Client: The target is a proteasome-like hydrolase from Agricanvirus: MPFGGVMTLVVYRDGILAGDRRGSRNAAGCEMIRDMQKVFVSKCRRLAVAVAGEAIHDKDLPGVMEFFLGSLTDHYYREHDMDYLQEYTLDDAIRMRMTNRHYLLMTQDRLFVINEGKLVDLEGEPWYCIGNGLVMADIFLTDGMGAVKTIKEVAKLSLEVGSTFNRVVQALLKPLIKKVEVV

The starting minibinder is: SKEEEELLKKFKAELKELKEDLKEIIDEYLDGESSEEEFRESLAEWNEPYQEFQAEVSSYPFLYFFIQR

Predicted starting complex, target first:
Amino acid sequence: MPFGGVMTLVVYRDGILAGDRRGSRNAAGCEMIRDMQKVFVSKCRRLAVAVAGEAIHDKDLPGVMEFFLGSLTDHYYREHDMDYLQEYTLDDAIRMRMTNRHYLLMTQDRLFVINEGKLVDLEGEPWYCIGNGLVMADIFLTDGMGAVKTIKEVAKLSLEVGSTFNRVVQALLKPLIKKVEVV
Amino acid sequence: SKEEEELLKKFKAELKELKEDLKEIIDEYLDGESSEEEFRESLAEWNEPYQEFQAEVSSYPFLYFFIQR
């Protein structure tokens, strides 16, 4: 991670993926606070991507989305093979997109985190967070608080998490793949 | 491995202590036992070991996911 730190809180719980909008940029020894999107939805509306760490610039977003859509689609179709994705997830494009960033990837029915270039399915986890606000968020989430309210409560107490946010409702995404119906 | 298991135990224990300390700071403030100035000072003091923890964990990115679990 470059100096400047992670200034983010992204929370997933109960089919809601939310992220605060506070960002900062250091220029000539001055910290500049800005509005920064950290949760994104693909144009096809099959994938939401949340990021902590280095921001995804608008011009790079289509490439990031295309890469993750492809990788997740391959994962869904090859899920019956035990090792099929390890070799694909380690190519140079994946490594370059992983530098200085942590990702949550949400489809209509699943949530993934990237660990060592591999997709890790978070099925069965009651909630999950990324960003430096996660320790404070854990306190509220452990008490059962929802994703958006957790961001709002953390923002009241933290100097690093913003009170404005984006959210994506998981159930409103389109299915990642066509289901094969043999009828 | 055994080495990875011991490191994971260490990080989980450190995270647990950080959570407990932060909860005390927050509870004191919300209960009215500390002023806003005292709360901000305590939070800033808490943030130093948290940043050290994050830096240490960053050397082992393969454990990051498991530490939270």

Consultant: Every structure and every mutation's effect discussed here comes from computational prediction, not measurement.

Client: What does Q68Y do to the binder?

Consultant: The variant is predicted to bind more tightly and becomes the incumbent. Q68, in the binder's tail, hydrogen-bonds to target Y128 and packs against both Y128 and L134. Y68 keeps only the L134 contact. The contacts alone don't explain the gain, though a larger side chain may cover that hydrophobic leucine better.

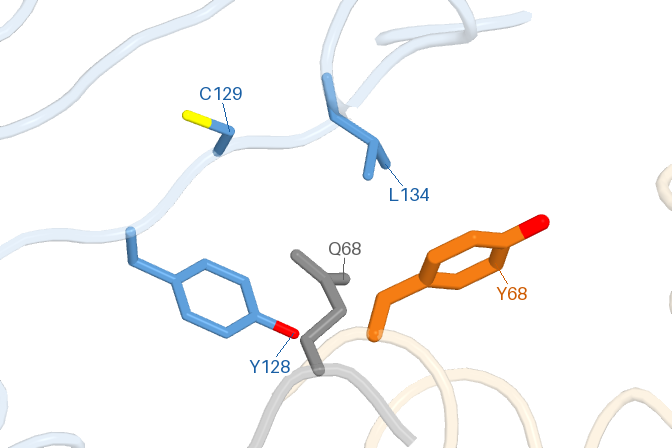
Q68Y beside target Y128, C129 and L134, with the old side chain gray, the new one orange and target residues blue. Here and below, any dashes link polar atoms that lie close in one sampled model; the text follows the consensus of the predictions, so the two can differ.

Client: What about S58A, in the second helix?

Consultant: The calculation shows no clear preference, so S58 stays. Neither serine nor alanine makes lasting contact with the target, which probably leaves the hydroxyl little to contribute.

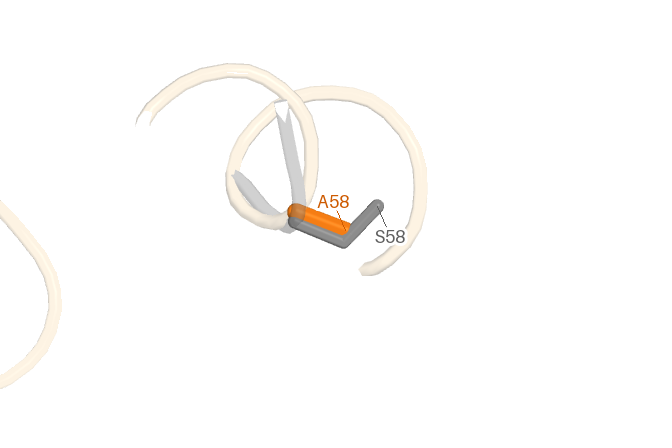
S58A, with no target residue close enough to draw.

Client: And Y64H, in the third helix?

Consultant: Predicted binding is about the same, and Y64 remains. Both rings rest against target H102, so the smaller histidine appears to do the same job.

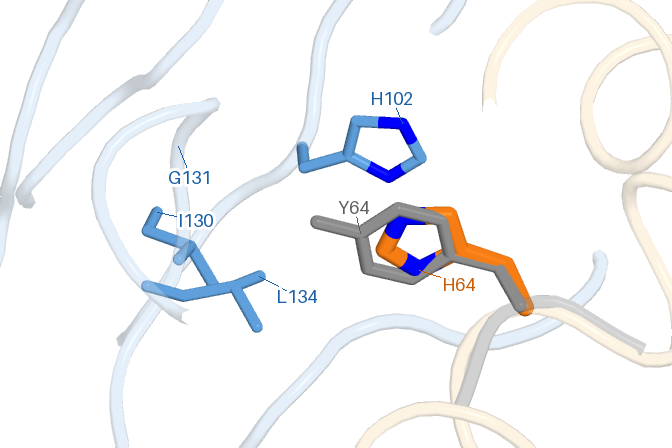
Y64H with target H102, I130, G131 and L134.

Client: How does L15Y+F65V fare?

Consultant: It is favored by the calculation and becomes the incumbent, with Y68 carried along. In the binder's first helix, L15 only grazes target V135. Y15 packs against L134, V135 and D138 and hydrogen-bonds to D138. A ring tipped with a hydroxyl plausibly suits this spot, where hydrophobic residues adjoin an acid.

In the third helix, V65 keeps F65's contacts with target V113, N115 and V120. It gives up packing on L122 and Y128, but its backbone now hydrogen-bonds to Y128. Elsewhere, binder K19 gains packing on target I139 and a hydrogen bond to T142, and binder F66 reaches V120, while binder Y50 loses its hydrogen bond to the N132 backbone. The mutations arrive together, so neither can take the credit alone.

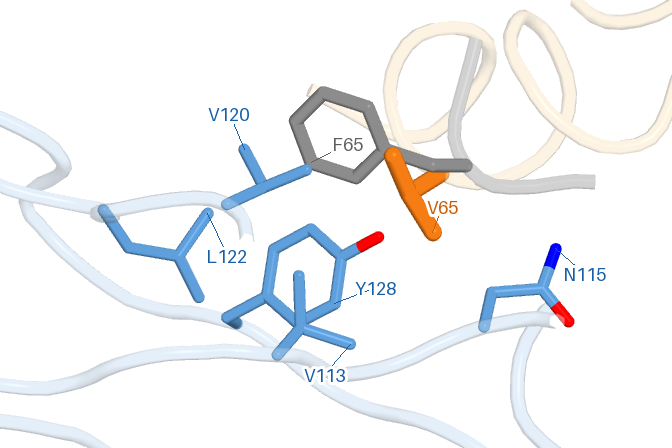
F65V with target V113, N115, V120, L122 and Y128.

Client: What happens with Y64M+Y68R?

Consultant: The pair is predicted to bind about as tightly as the incumbent and is not kept. Y64 now sits against target H102 and N115, whereas M64 only brushes Y128. R68 retains L134, adds packing on Y128 and C129, and hydrogen-bonds to the C129 backbone. Meanwhile, binder Y15 loses L134, and V65 loses its backbone hydrogen bond. Gains and losses may cancel.

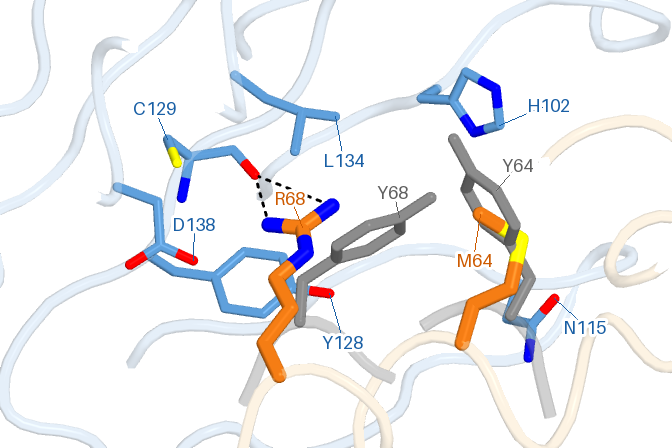
Y64M+Y68R with target H102, N115, Y128, C129, L134 and D138.

Client: What does F62Q do, in the third helix?

Consultant: It leaves predicted binding essentially unchanged, so F62 stays. The incumbent's phenylalanine leans on target K118, while glutamine finds no steady partner. That contact with a flexible lysine seems to be worth little.

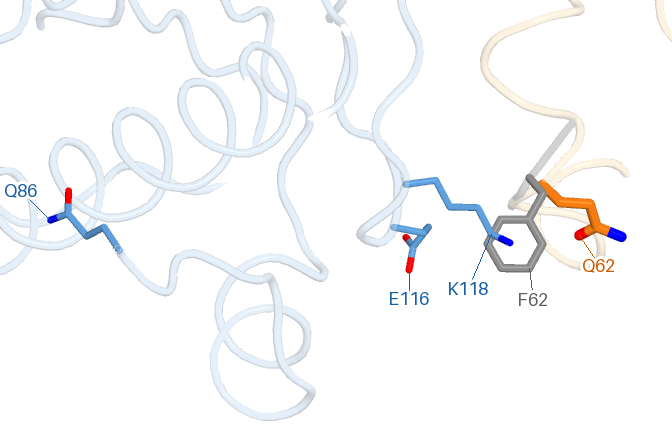
F62Q with target Q86, E116 and K118.

Client: And combined, as E33A+F62Q?

Consultant: The variant is neither favored nor disfavored, and the incumbent stands. Binder position 33 lies in a loop, with no stable target contact as either residue. Here Q62 trades the K118 packing for a hydrogen bond from its backbone to target N115, an interaction that needs no particular side chain.

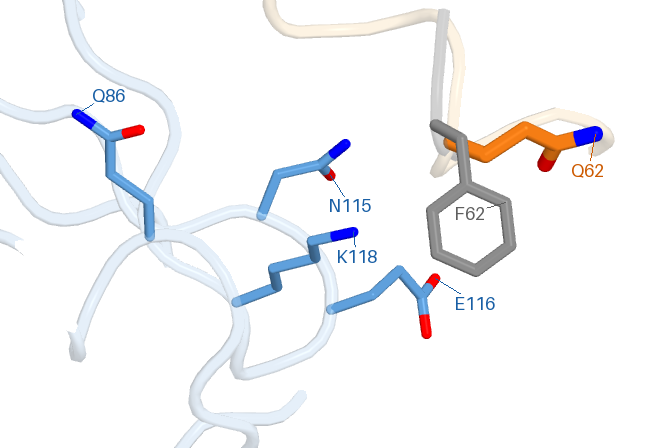
F62Q with target Q86, N115, E116 and K118.

Client: How about Y50F+Y64R?

Consultant: The calculation puts it level with the incumbent, which stays. In the second helix, F50 packs on target V135 just as Y50 does, suggesting that the ring supplies this contact. R64 loses target H102 and only skims N115, so the Y64 packing looks dispensable.

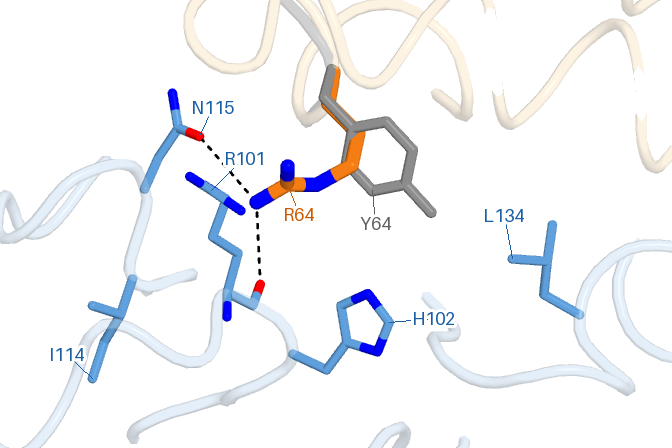
Y64R with target R101, H102, I114, N115 and L134.

Client: Does E14D, in the first helix, change anything?

Consultant: Predicted binding hardly moves, and E14 is retained. The mutation shortens an acid that has no regular target partner in either form. Far along the chain, binder R69 stops packing on target E125, without evident cost.

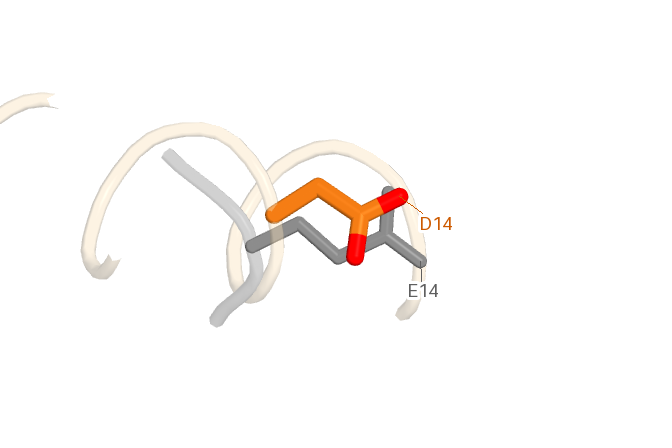
E14D, with no target residue near enough to show.

Client: And P49A, in the second helix?

Consultant: This is a tie in the calculation, so P49 remains. Alanine generally suits a helix better than proline, but neither engages the target here. Binder Y15 also loses its packing on target D138, with no clear effect.

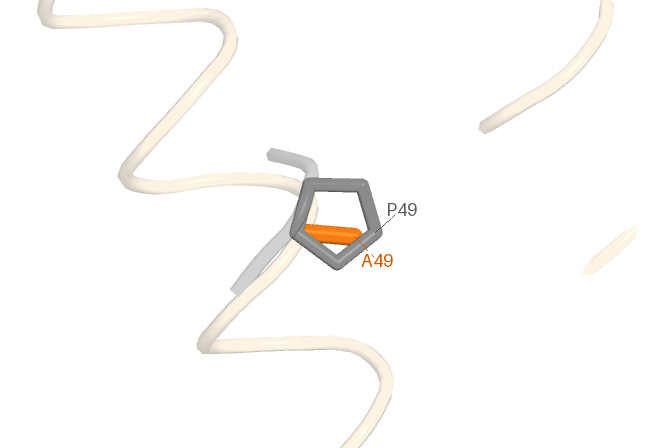
P49A, with no target residue within drawing range.

Client: What about Y64W?

Consultant: It is predicted to bind much as the incumbent does and is set aside. Tryptophan keeps target H102 and exchanges N115 for I130. Even a larger ring reaching a hydrophobic neighbor brings no clear benefit, which suggests a permissive position.

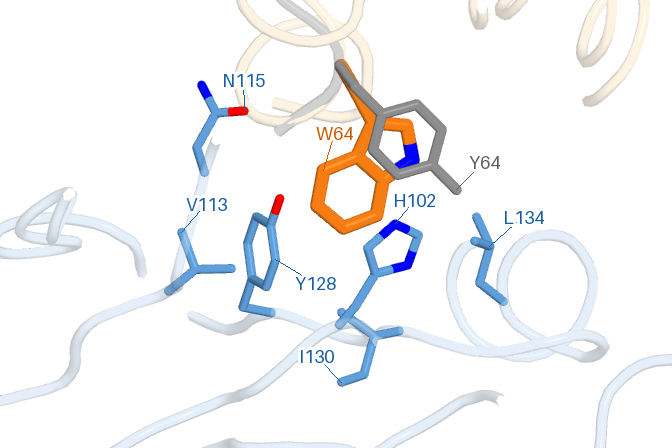
Y64W with target H102, V113, N115, Y128, I130 and L134.

Client: How does Y50F+F62W compare?

Consultant: The calculation barely distinguishes it from the incumbent, so neither mutation is adopted. F50 again preserves the contact with target V135. W62 leaves target K118 and makes the backbone hydrogen bond to N115 also seen with glutamine. Its extra bulk finds no steady packing partner.

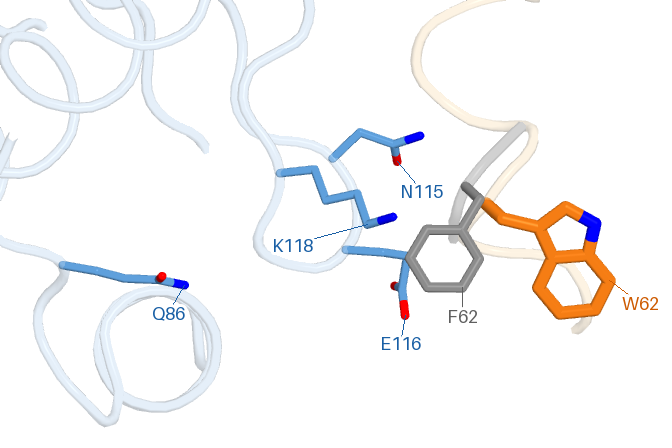
F62W with target Q86, N115, E116 and K118.

Client: And F66Y, in the third helix?

Consultant: No real change in binding is predicted, and F66 stays. Either ring packs against target V120, and the added hydroxyl picks up no hydrogen bond to the target.

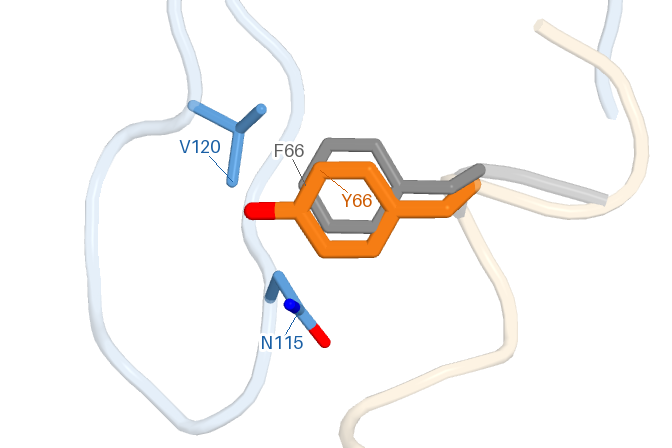
F66Y with target N115 and V120.

Client: What comes of I26F+R69E?

Consultant: It is predicted to bind far more weakly and is dropped. In the incumbent, I26 in the first helix packs on target L157. R69, at the binder's end, lies against target L122, E125 and Y128 and forms a salt bridge with E125. The variant cannot be placed on the target with confidence, so its contacts are unknown. Phenylalanine may crowd the space beside L157, and glutamate may repel E125. Either or both could be responsible.

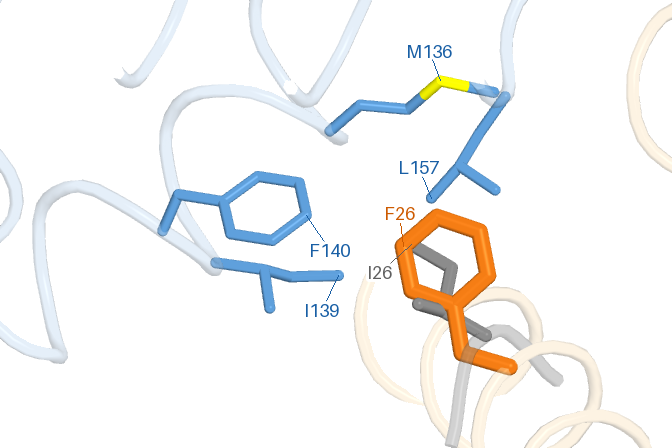
I26F with target M136, I139, F140 and L157.

Client: What does Y68R do by itself?

Consultant: Predicted binding is comparable, so Y68 is kept. Arginine holds on to target L134, adds F3, Y128 and C129, and hydrogen-bonds to Y128 and the C129 backbone. However, binder Y64 loses H102, V65 loses its backbone bond to Y128, and F66 loses V120. The tail seems to gain contacts at the third helix's expense.

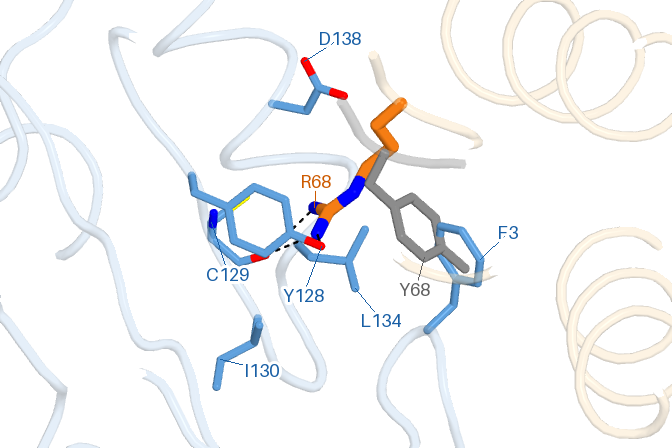
Y68R with target F3, Y128, C129, I130, L134 and D138.

Client: Which design is best overall?

Consultant: The incumbent, carrying L15Y+F65V+Q68Y, is predicted to bind more tightly than the starting design and has a confidently modelled interface. Its sequence is: SKEEEELLKKFKAEYKELKEDLKEIIDEYLDGESSEEEFRESLAEWNEPYQEFQAEVSSYPFLYVFIYR

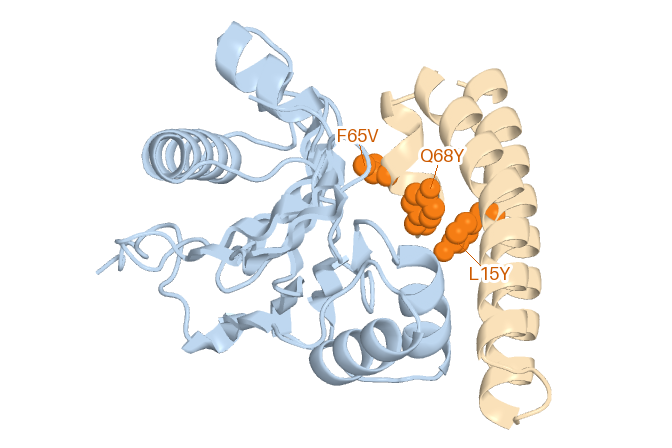
The final complex, with the target pale blue, the binder pale orange and side chains that differ from the start as orange spheres.

Client: What does this target want from a binder?

Consultant: The predictions favor hydrophobic cover for target L134, V135, M136, I139 and L157. Binder L22, I26, Y29, F39, L43, W46 and Y50 supply much of it, although most are never varied. Polar groups complete that surface: binder Y15 hydrogen-bonds to D138, K19 pairs with D138 and T142, and R40 bonds to the L157 backbone.

On the target's strands, the favored design places V65 against V113, N115 and V120, with the valine supported only in combination with Y15. An aromatic ring at binder 66 meets V120, and a positive charge at 69 meets E125. Position 68 appears to want a large side chain against L134, either tyrosine or arginine.

Binder positions 62 and 64 tolerate varied chemistry, and the mutations at 14, 33, 49 and 58, which lack steady target contacts, offer no predicted gain. The combination to avoid is a bulky ring at 26 with an acid at 69.